The starting design was a 63-residue minibinder against SepF, an archaeal cell division protein. Its structures and all the binding effects below come from computation, with nothing measured.

Target sequence: MELEKLTGVEESLRKVIDRILGGKKPAPASPPEMYLKAIPLRTYEDVDIIKSEVRAGNIVITNVSPLAKRSIEDVKRAISELSEYMTLLEGDIARLGEERVVLTPKNVKIWRGEAKKEG

Starting design: SNYSSPAAQRLFRILRRARRNLARRMLREGYPDLDPAEVERLVDRIDVEMRPHLDRVMEAAAQ

Predicted structure:
């Protein structure tokens, strides 16, 4: 499932910017399309699909629950493999709740460190 | 954000930050005469106006 196409977000942003700034000509932006994709982790081999999508420049949210129901050890191996791959891509990876992991491509970092731990 | 679950809050922040960064880049590249303080003020205003679109994306992600 494609949750967000950044090219479409850019078009919406241009409309708002044009309204606010009176339509001054913006410089063209020409990045490749970037999607936010939800891809379930049903078998260990789905790691390859996830890798391919993040390498292509997309943000992936993967639900690990289907694989976890079959093999917790395979989930551990999958996350370890994805983590090593994300280091190679210079992207990022983080948990998103109990059942999901988010993976971001190069130049998109997951913001951390806002939490001020008091205790 | 009015999202209650920690996971939804985290996804919201990821998407909002990505959108704010894109808006900032578009302003810097398209309007180079804006000073940094004005860019940030405009990013904040754009963020508010784009919130309904972000909420619809968040709703779709919950399905």
């Amino acid at each position: 499932m494609e949750l967000e196409k950044l090219t479409g977000v850019e078009e919406s942003l241009r409309k708002v910017i044009d309204r606010i700034l009176g339509g001054k000509k913006p410089a063209p932006a020409s990045p490749p399309e970037m999607y936010l994709k939800a891809i379930p982790l049903r078998t260990y081999e789905d790691v390859d699909i996830i890798k391919s999508e993040v390498r292509a420049g997309n943000i992936v949210i993967t639900n690990v629950s289907p694989l976890a129901k079959r093999s917790i050890e395979d989930v551990k191996r999958a996350i370890s493999e994805l983590s090593e791959y994300m280091t190679l891509l210079e992207g990022d990876i983080a948990r998103l709740g109990e059942e999901r992991v988010v993976l971001t491509p190069k130049n998109v970092k997951i913001w951390r460190g806002e939490a001020k731990k008091e205790g | 954000s009015n999202y209650s679950s920690p996971a939804a809050q985290r996804l919201f922040r990821i998407l909002r930050r990505a959108r704010r960064n894109l808006a900032r880049r578009m302003l810097r590249e398209g309007y180079p005469d804006l000073d940094p303080a004005e860019v940030e003020r405009l990013v904040d205003r754009i963020d508010v106006e784009m919130r309904p679109h972000l909420d619809r994306v968040m709703e779709a992600a919950a399905q």

The binder laid two helices and their connecting loop against the target helix running from V9 to L21. Binder L22, M26 and L27 in the first helix, Y31 in the loop, and L42, I46 and M50 in the second made mostly hydrophobic contacts there. Near the binder's N-terminus, A7 and L11 reached a separate patch around target L96.

## Variant 1: R19Q/V57Y

The predicted outcome of R19Q/V57Y was no real change in binding. Binder R19 had formed a salt bridge with target E4, while V57 only grazed target L3 and E4. The variant could not be placed reliably, so contacts do not explain the tie.

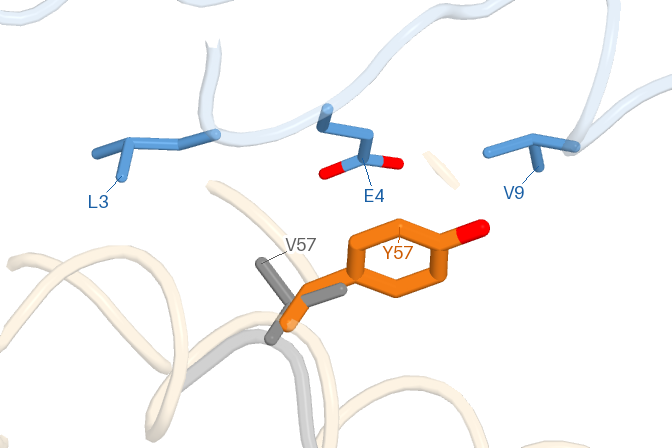
V57Y on the parent's pose near target L3, E4 and V9, with the old side chain gray, the new one orange and target residues blue. Dashes in these pictures mark polar contacts in a single prediction; a bond that most other predictions lack is treated as absent in the text.

## Variant 2: L27K/L42I/A61G

The L27K/L42I/A61G variant seemed, in the model, to bind less strongly than the parent. Binder L27 and L42 had rested on target I17 and L21, while A61 hardly met the target. No clear pose emerged. Putting a charge beside I17 may have hurt, as may glycine's tendency to loosen helices.

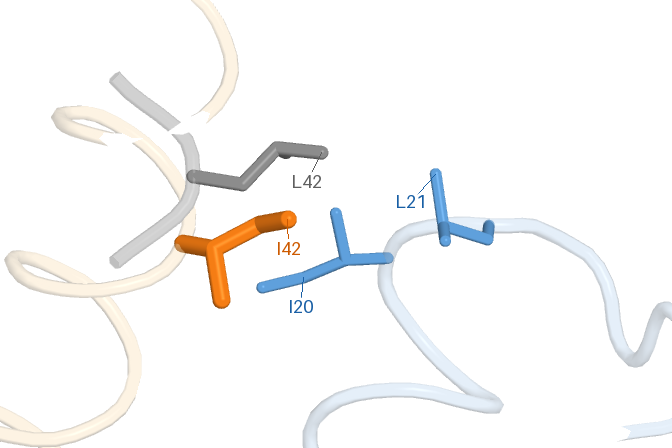
L42I on the parent's pose, beside target I20 and L21.

## Variant 3: L42R/R45N

Incorporating L42R/R45N was predicted to reduce affinity. In the second helix, binder L42 and R45 had covered target L21 and I20. The new pose was uncertain, but a charged arginine and a short, polar asparagine are plausibly poorer covers for these hydrophobic residues.

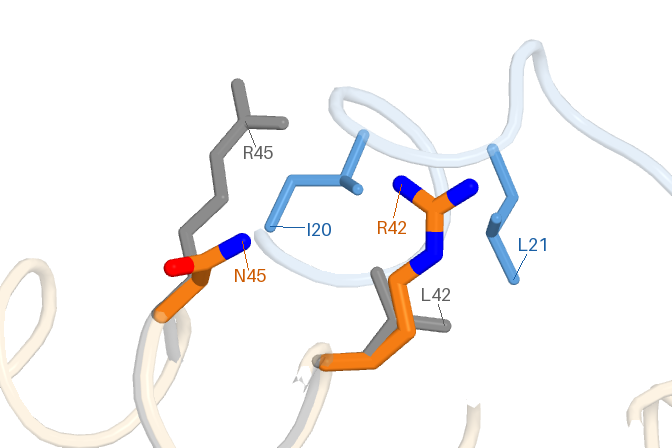
L42R/R45N on the parent's pose, beside target I20 and L21.

## Variant 4: A7R/E29D/A60K

The computed affinity of A7R/E29D/A60K, set against the parent, came out about even. Binder A7 had touched target L96, whereas R7 found no lasting partner, and positions 29 and 60 stayed at the fringe. Binder R19 also traded its salt bridge with target E4 for packing on target L13. Neither lost contact appeared essential.

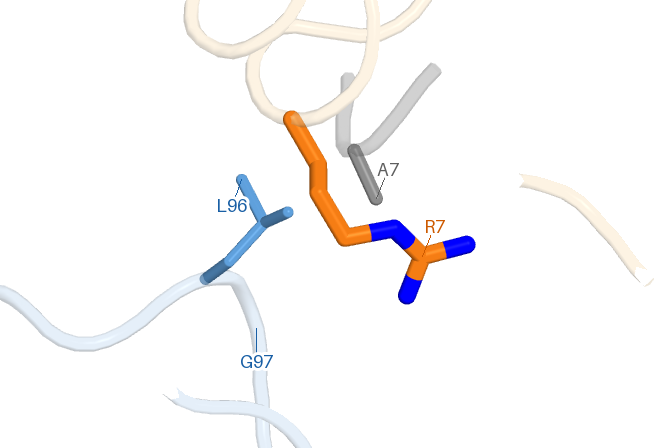
A7R with target L96 and G97.

## Variant 5: Y31E/M50I

The Y31E/M50I change decreased the binder's predicted affinity. Its loop residue Y31 had lain against target I17, L21 and K24, hydrogen bonding to the K24 backbone, while M50 spanned target S12, L13 and V16. The pose became uncertain, perhaps because glutamate lacks the ring's broad surface and isoleucine lacks methionine's reach.

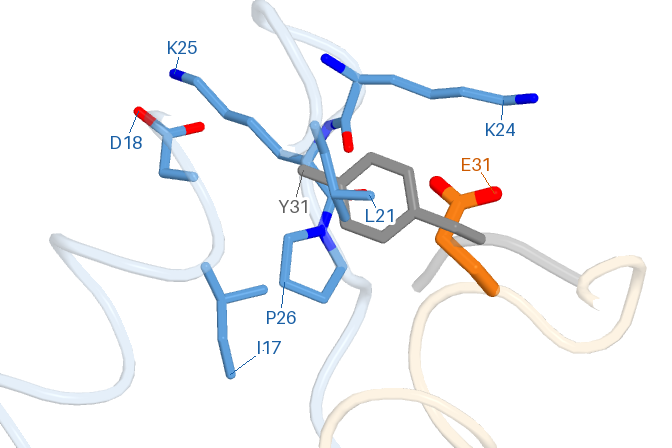
Y31E near target I17, L21 and K24.

## Variant 6: Y31S/M50Y

The affinity of Y31S/M50Y was estimated to be lower than the parent's, again without a dependable pose. Serine is too small to cover target I17 and L21, and a rigid tyrosine may fit poorly where methionine bent along target L13 and V16. Either could account for the loss.

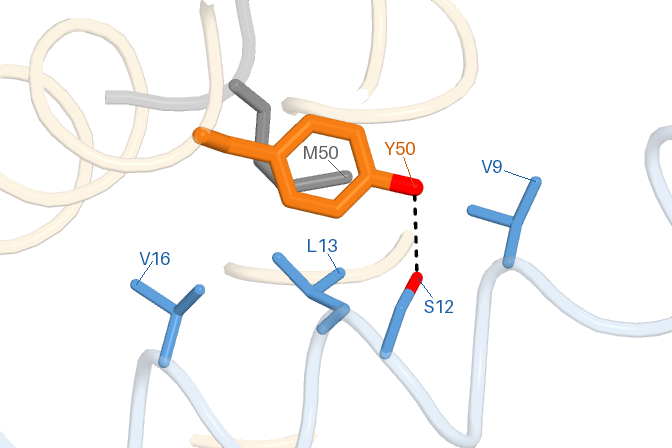
M50Y near target V9, S12, L13 and V16.

## Variant 7: L11Q/M26R/Y31K

For L11Q/M26R/Y31K, the modelled outcome was a loss of binding. Binder L11 had contacted target I61 and L96, and M26 had nestled among target E10, L13, R14 and I17. The variant found no convincing placement. Positive charges at binder positions 26 and 31 would face hydrophobic surface flanked by target R14 and K24, a likely mismatch.

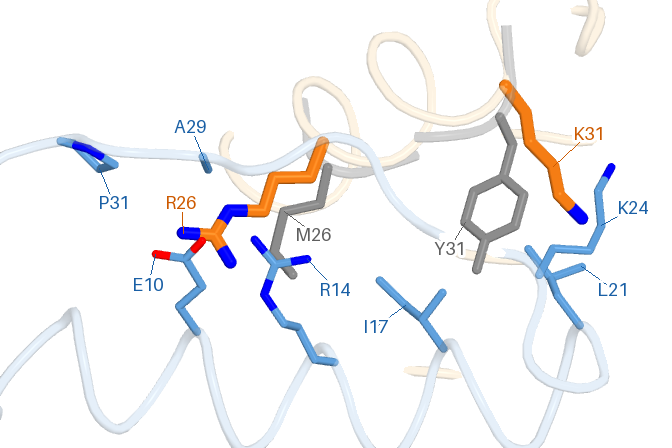
M26R/Y31K on the parent's pose, near target R14, I17, L21 and K24.

## Variant 8: L11R/R19Q

Predictions suggested that L11R/R19Q bound about as strongly as the parent. Binder R11 gave up leucine's contacts with target I61 and L96, and Q19 settled on target L13 without the old salt bridge. The pose shifted, bringing binder H53 against target V9 and into a hydrogen bond with target S12, which may have offset the losses.

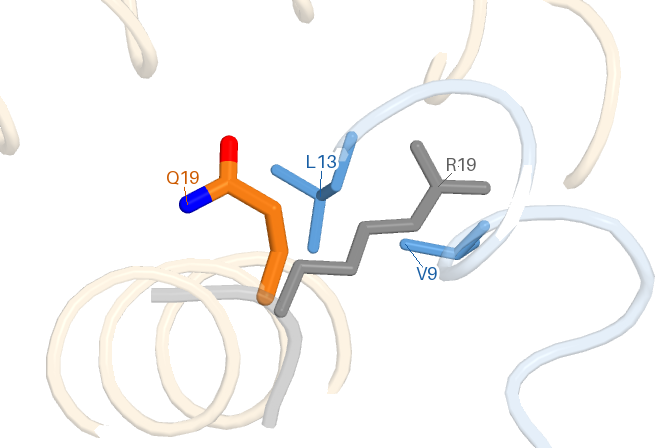
R19Q near target V9 and L13, with the old binder laid onto the new pose.

## Variant 9: L15V/L27M/A61Y

Introducing L15V/L27M/A61Y was expected to reduce affinity. Binder L15 had touched target L36, L27 had touched target I17, and A61 sat at the margin near target L3. All stayed largely hydrophobic, so shape may have been the problem, but no reliable pose was available to show it.

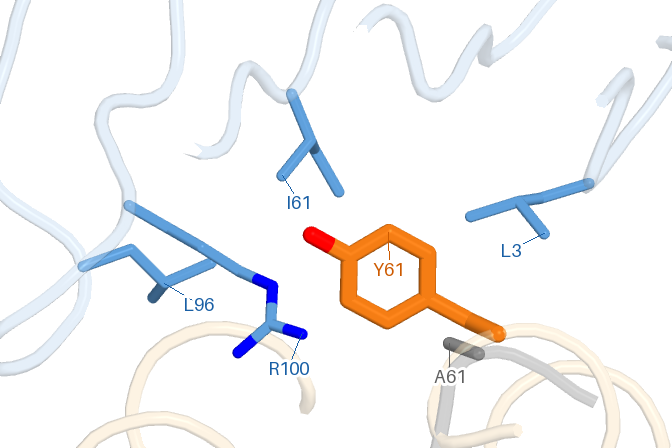
A61Y on the parent's pose, near target L3, I61, L96 and R100.

## Variant 10: L11R/L22D/E29D

Against the parent, the predicted affinity of L11R/L22D/E29D came out far ahead. The pose shifted. Binder L22 had packed against target E10 and L13. D22 kept the L13 contact while reaching another target helix, hydrogen bonding to S52 and forming a salt bridge with R55.

Binder D29, where glutamate had been peripheral, met target Y35 and paired with target K37, despite the like charge of target E53 nearby. Binder R25 gained a salt bridge with target E10 and a hydrogen bond to the target's S52 backbone. Meanwhile, binder R11 had no stable partner, R19 lost target E4 and Y31 let go of target K24.

L11R and E29D had each appeared in neutral variants, which points toward L22D, though it was never tested alone. The new polar network probably helped fix the binder's orientation. This variant became the parent.

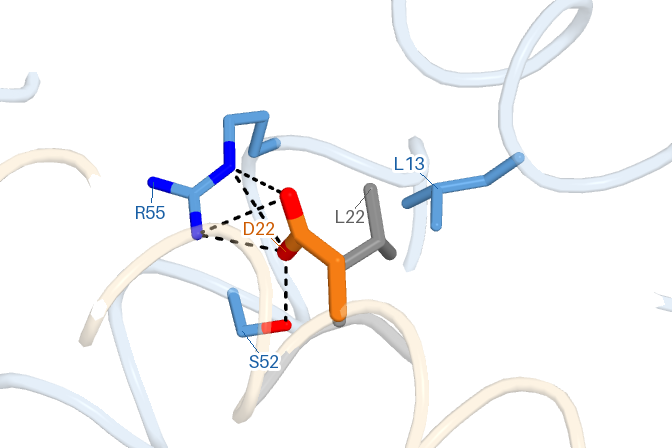
L22D near target L13, S52 and R55, with the old binder laid onto the new pose.

## Variant 11: D22S/R25P

The D22S/R25P change sharply decreased predicted affinity and left no clear pose. Binder D22 and R25 had both hydrogen bonded to target S52, with salt bridges to target R55 and E10, respectively. Serine and proline cannot form such bridges, and proline probably also disrupted the first helix.

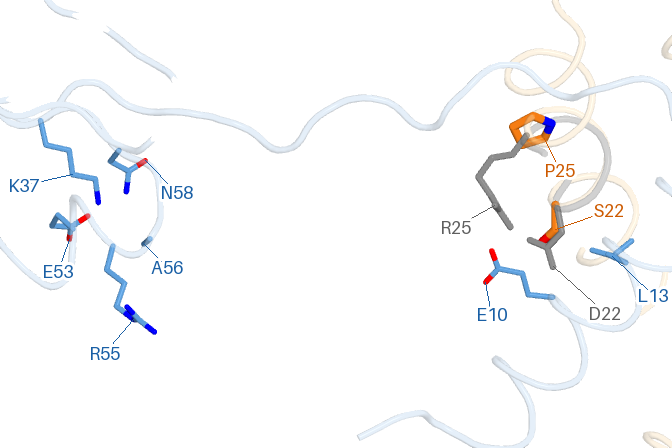
D22S/R25P near target E10, L13, E53, R55 and A56.

## Variant 12: R19Q/V57I

The affinity of R19Q/V57I was estimated to be higher than the parent's. Binder R19 had been touching target V9 close to the positive target R55. Neutral Q19 removed that pairing of like charges and packed on target V9 and L13, while I57 only brushed V9. Binder R17 and N21 gained contact with target D48, although R25 lost its bridge to target E10 and D29 left target Y35.

R19Q had appeared in two neutral variants on the starting design, where it removed a salt bridge. Here it may have relieved repulsion instead, though V57I could share the credit. This variant became the parent.

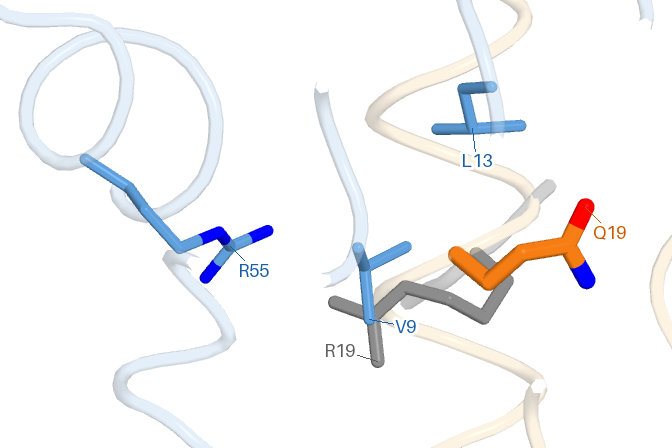
R19Q near target V9, L13 and R55.

## Variant 13: M26T/I46V

The computed outcome of M26T/I46V was a large loss of binding. Binder M26 had lain across target L13 and I17, and I46 against target V16 and I17. No firm pose remained. Both replacements are smaller and may have left gaps in the hydrophobic center of the interface.

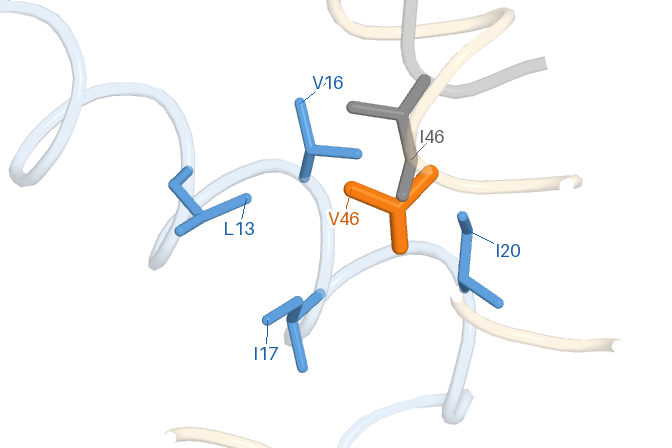
I46V near target L13, V16, I17 and I20.

## Variant 14: R25Y/L42M

R25Y/L42M appeared in the model to bind far less strongly than the parent, and its placement was unclear. Binder R25 had hydrogen bonded to target S52 and lain along target E53 and A56, an arrangement a stiff, neutral ring probably cannot copy. L42M also reshaped the contact with target L21.

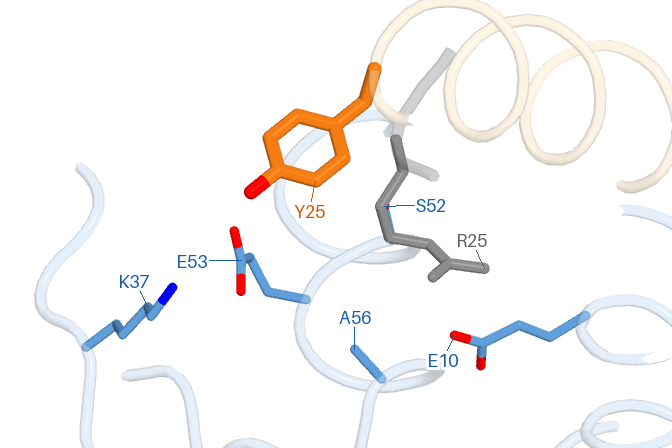
R25Y near target E10, S52, E53 and A56.

## Variant 15: A18F/L42I

Adding A18F/L42I was predicted to reduce affinity greatly. Binder A18 had just skimmed target L6 and R55, whereas F18 pressed against target E4, K51 and R55. Binder I42 kept leucine's contact with target L21, but N21 lost target D48. The ring may have crowded a charged patch, though L42I, also present in the weaker variant 2, could have contributed.

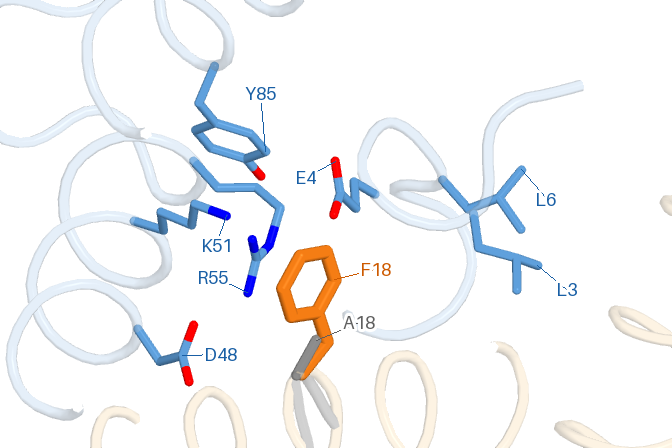
A18F near target E4, D48, K51 and R55.

## Variant 16: M26Q/D29R

The modelled affinity of M26Q/D29R came out far behind the parent's, with no trustworthy pose. Glutamine at binder position 26 would put a polar group against target L13 and I17. Arginine at 29 reversed the charge that had paired with target K37, and any attraction to target E53 apparently failed to compensate.

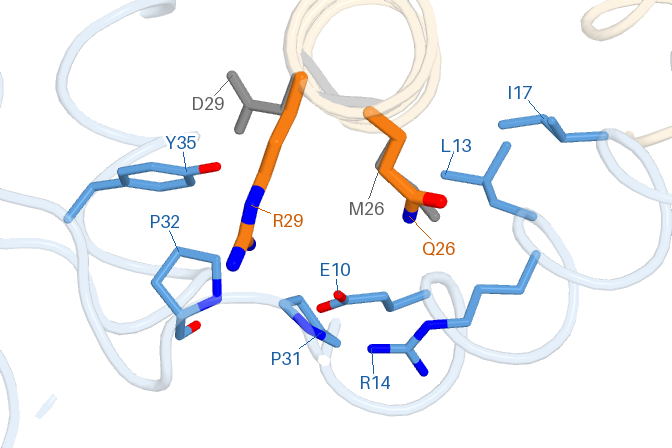
M26Q/D29R on the parent's pose, near target L13, R14, I17 and Y35.

## Variant 17: R25Y/I46D

The R25Y/I46D change greatly decreased the binder's predicted affinity, and the pose was unresolved. It removed the arginine that held target S52 and put a charge where isoleucine had met target V16 and I17. Burying an aspartate is usually costly, though R25Y had also been part of an earlier large loss.

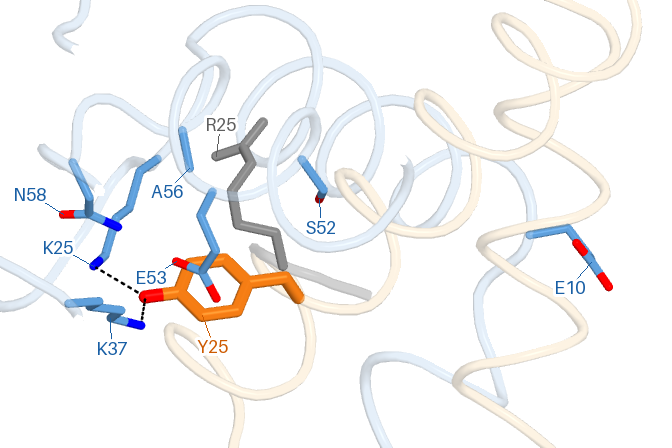
R25Y near target E10, K37, S52, E53 and A56.

## What the target wants

The best design was variant 12, carrying L11R/R19Q/L22D/E29D/V57I. It was predicted to bind far better than the start, with a confidently modelled interface.

Final design: SNYSSPAAQRRFRILRRAQRNDARRMLRDGYPDLDPAEVERLVDRIDVEMRPHLDRIMEAAAQ

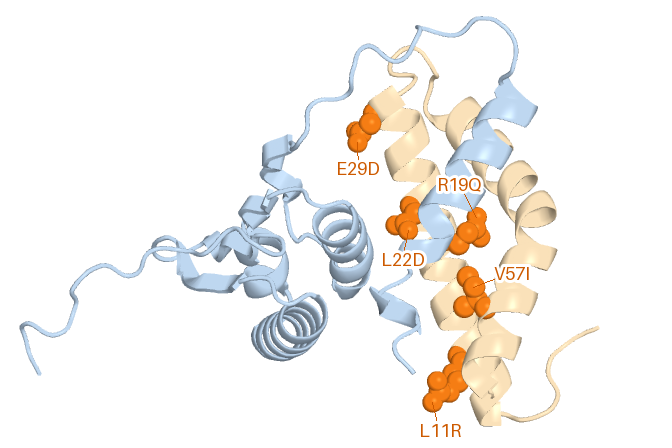
The final complex, with the target pale blue, the binder pale orange and side chains that differ from the start as orange spheres.

The predictions favored hydrophobic cover for target L13, V16, I17, I20 and L21, supplied by binder M26, Y31, L42, I46 and M50 along with the long side chain of R45. At the edges, binder E49 paired with target R19, and H53 hydrogen bonded to target S12.

Beside that core, they favored matched polar groups: aspartate at binder 22 for target S52 and R55, arginine at 25 for target S52, aspartate at 29 for target K37, and arginine at 17 for target D48. A neutral residue seemed to suit binder position 19 once it faced target R55. The original contacts with target L96 appeared dispensable.

The predictions argued against shrinking or charging the hydrophobic core, replacing binder R25 with proline or tyrosine, reversing the charge at 29, and placing a bulky ring at 18. Every variant combined several replacements, so these preferences for individual positions remain inferences.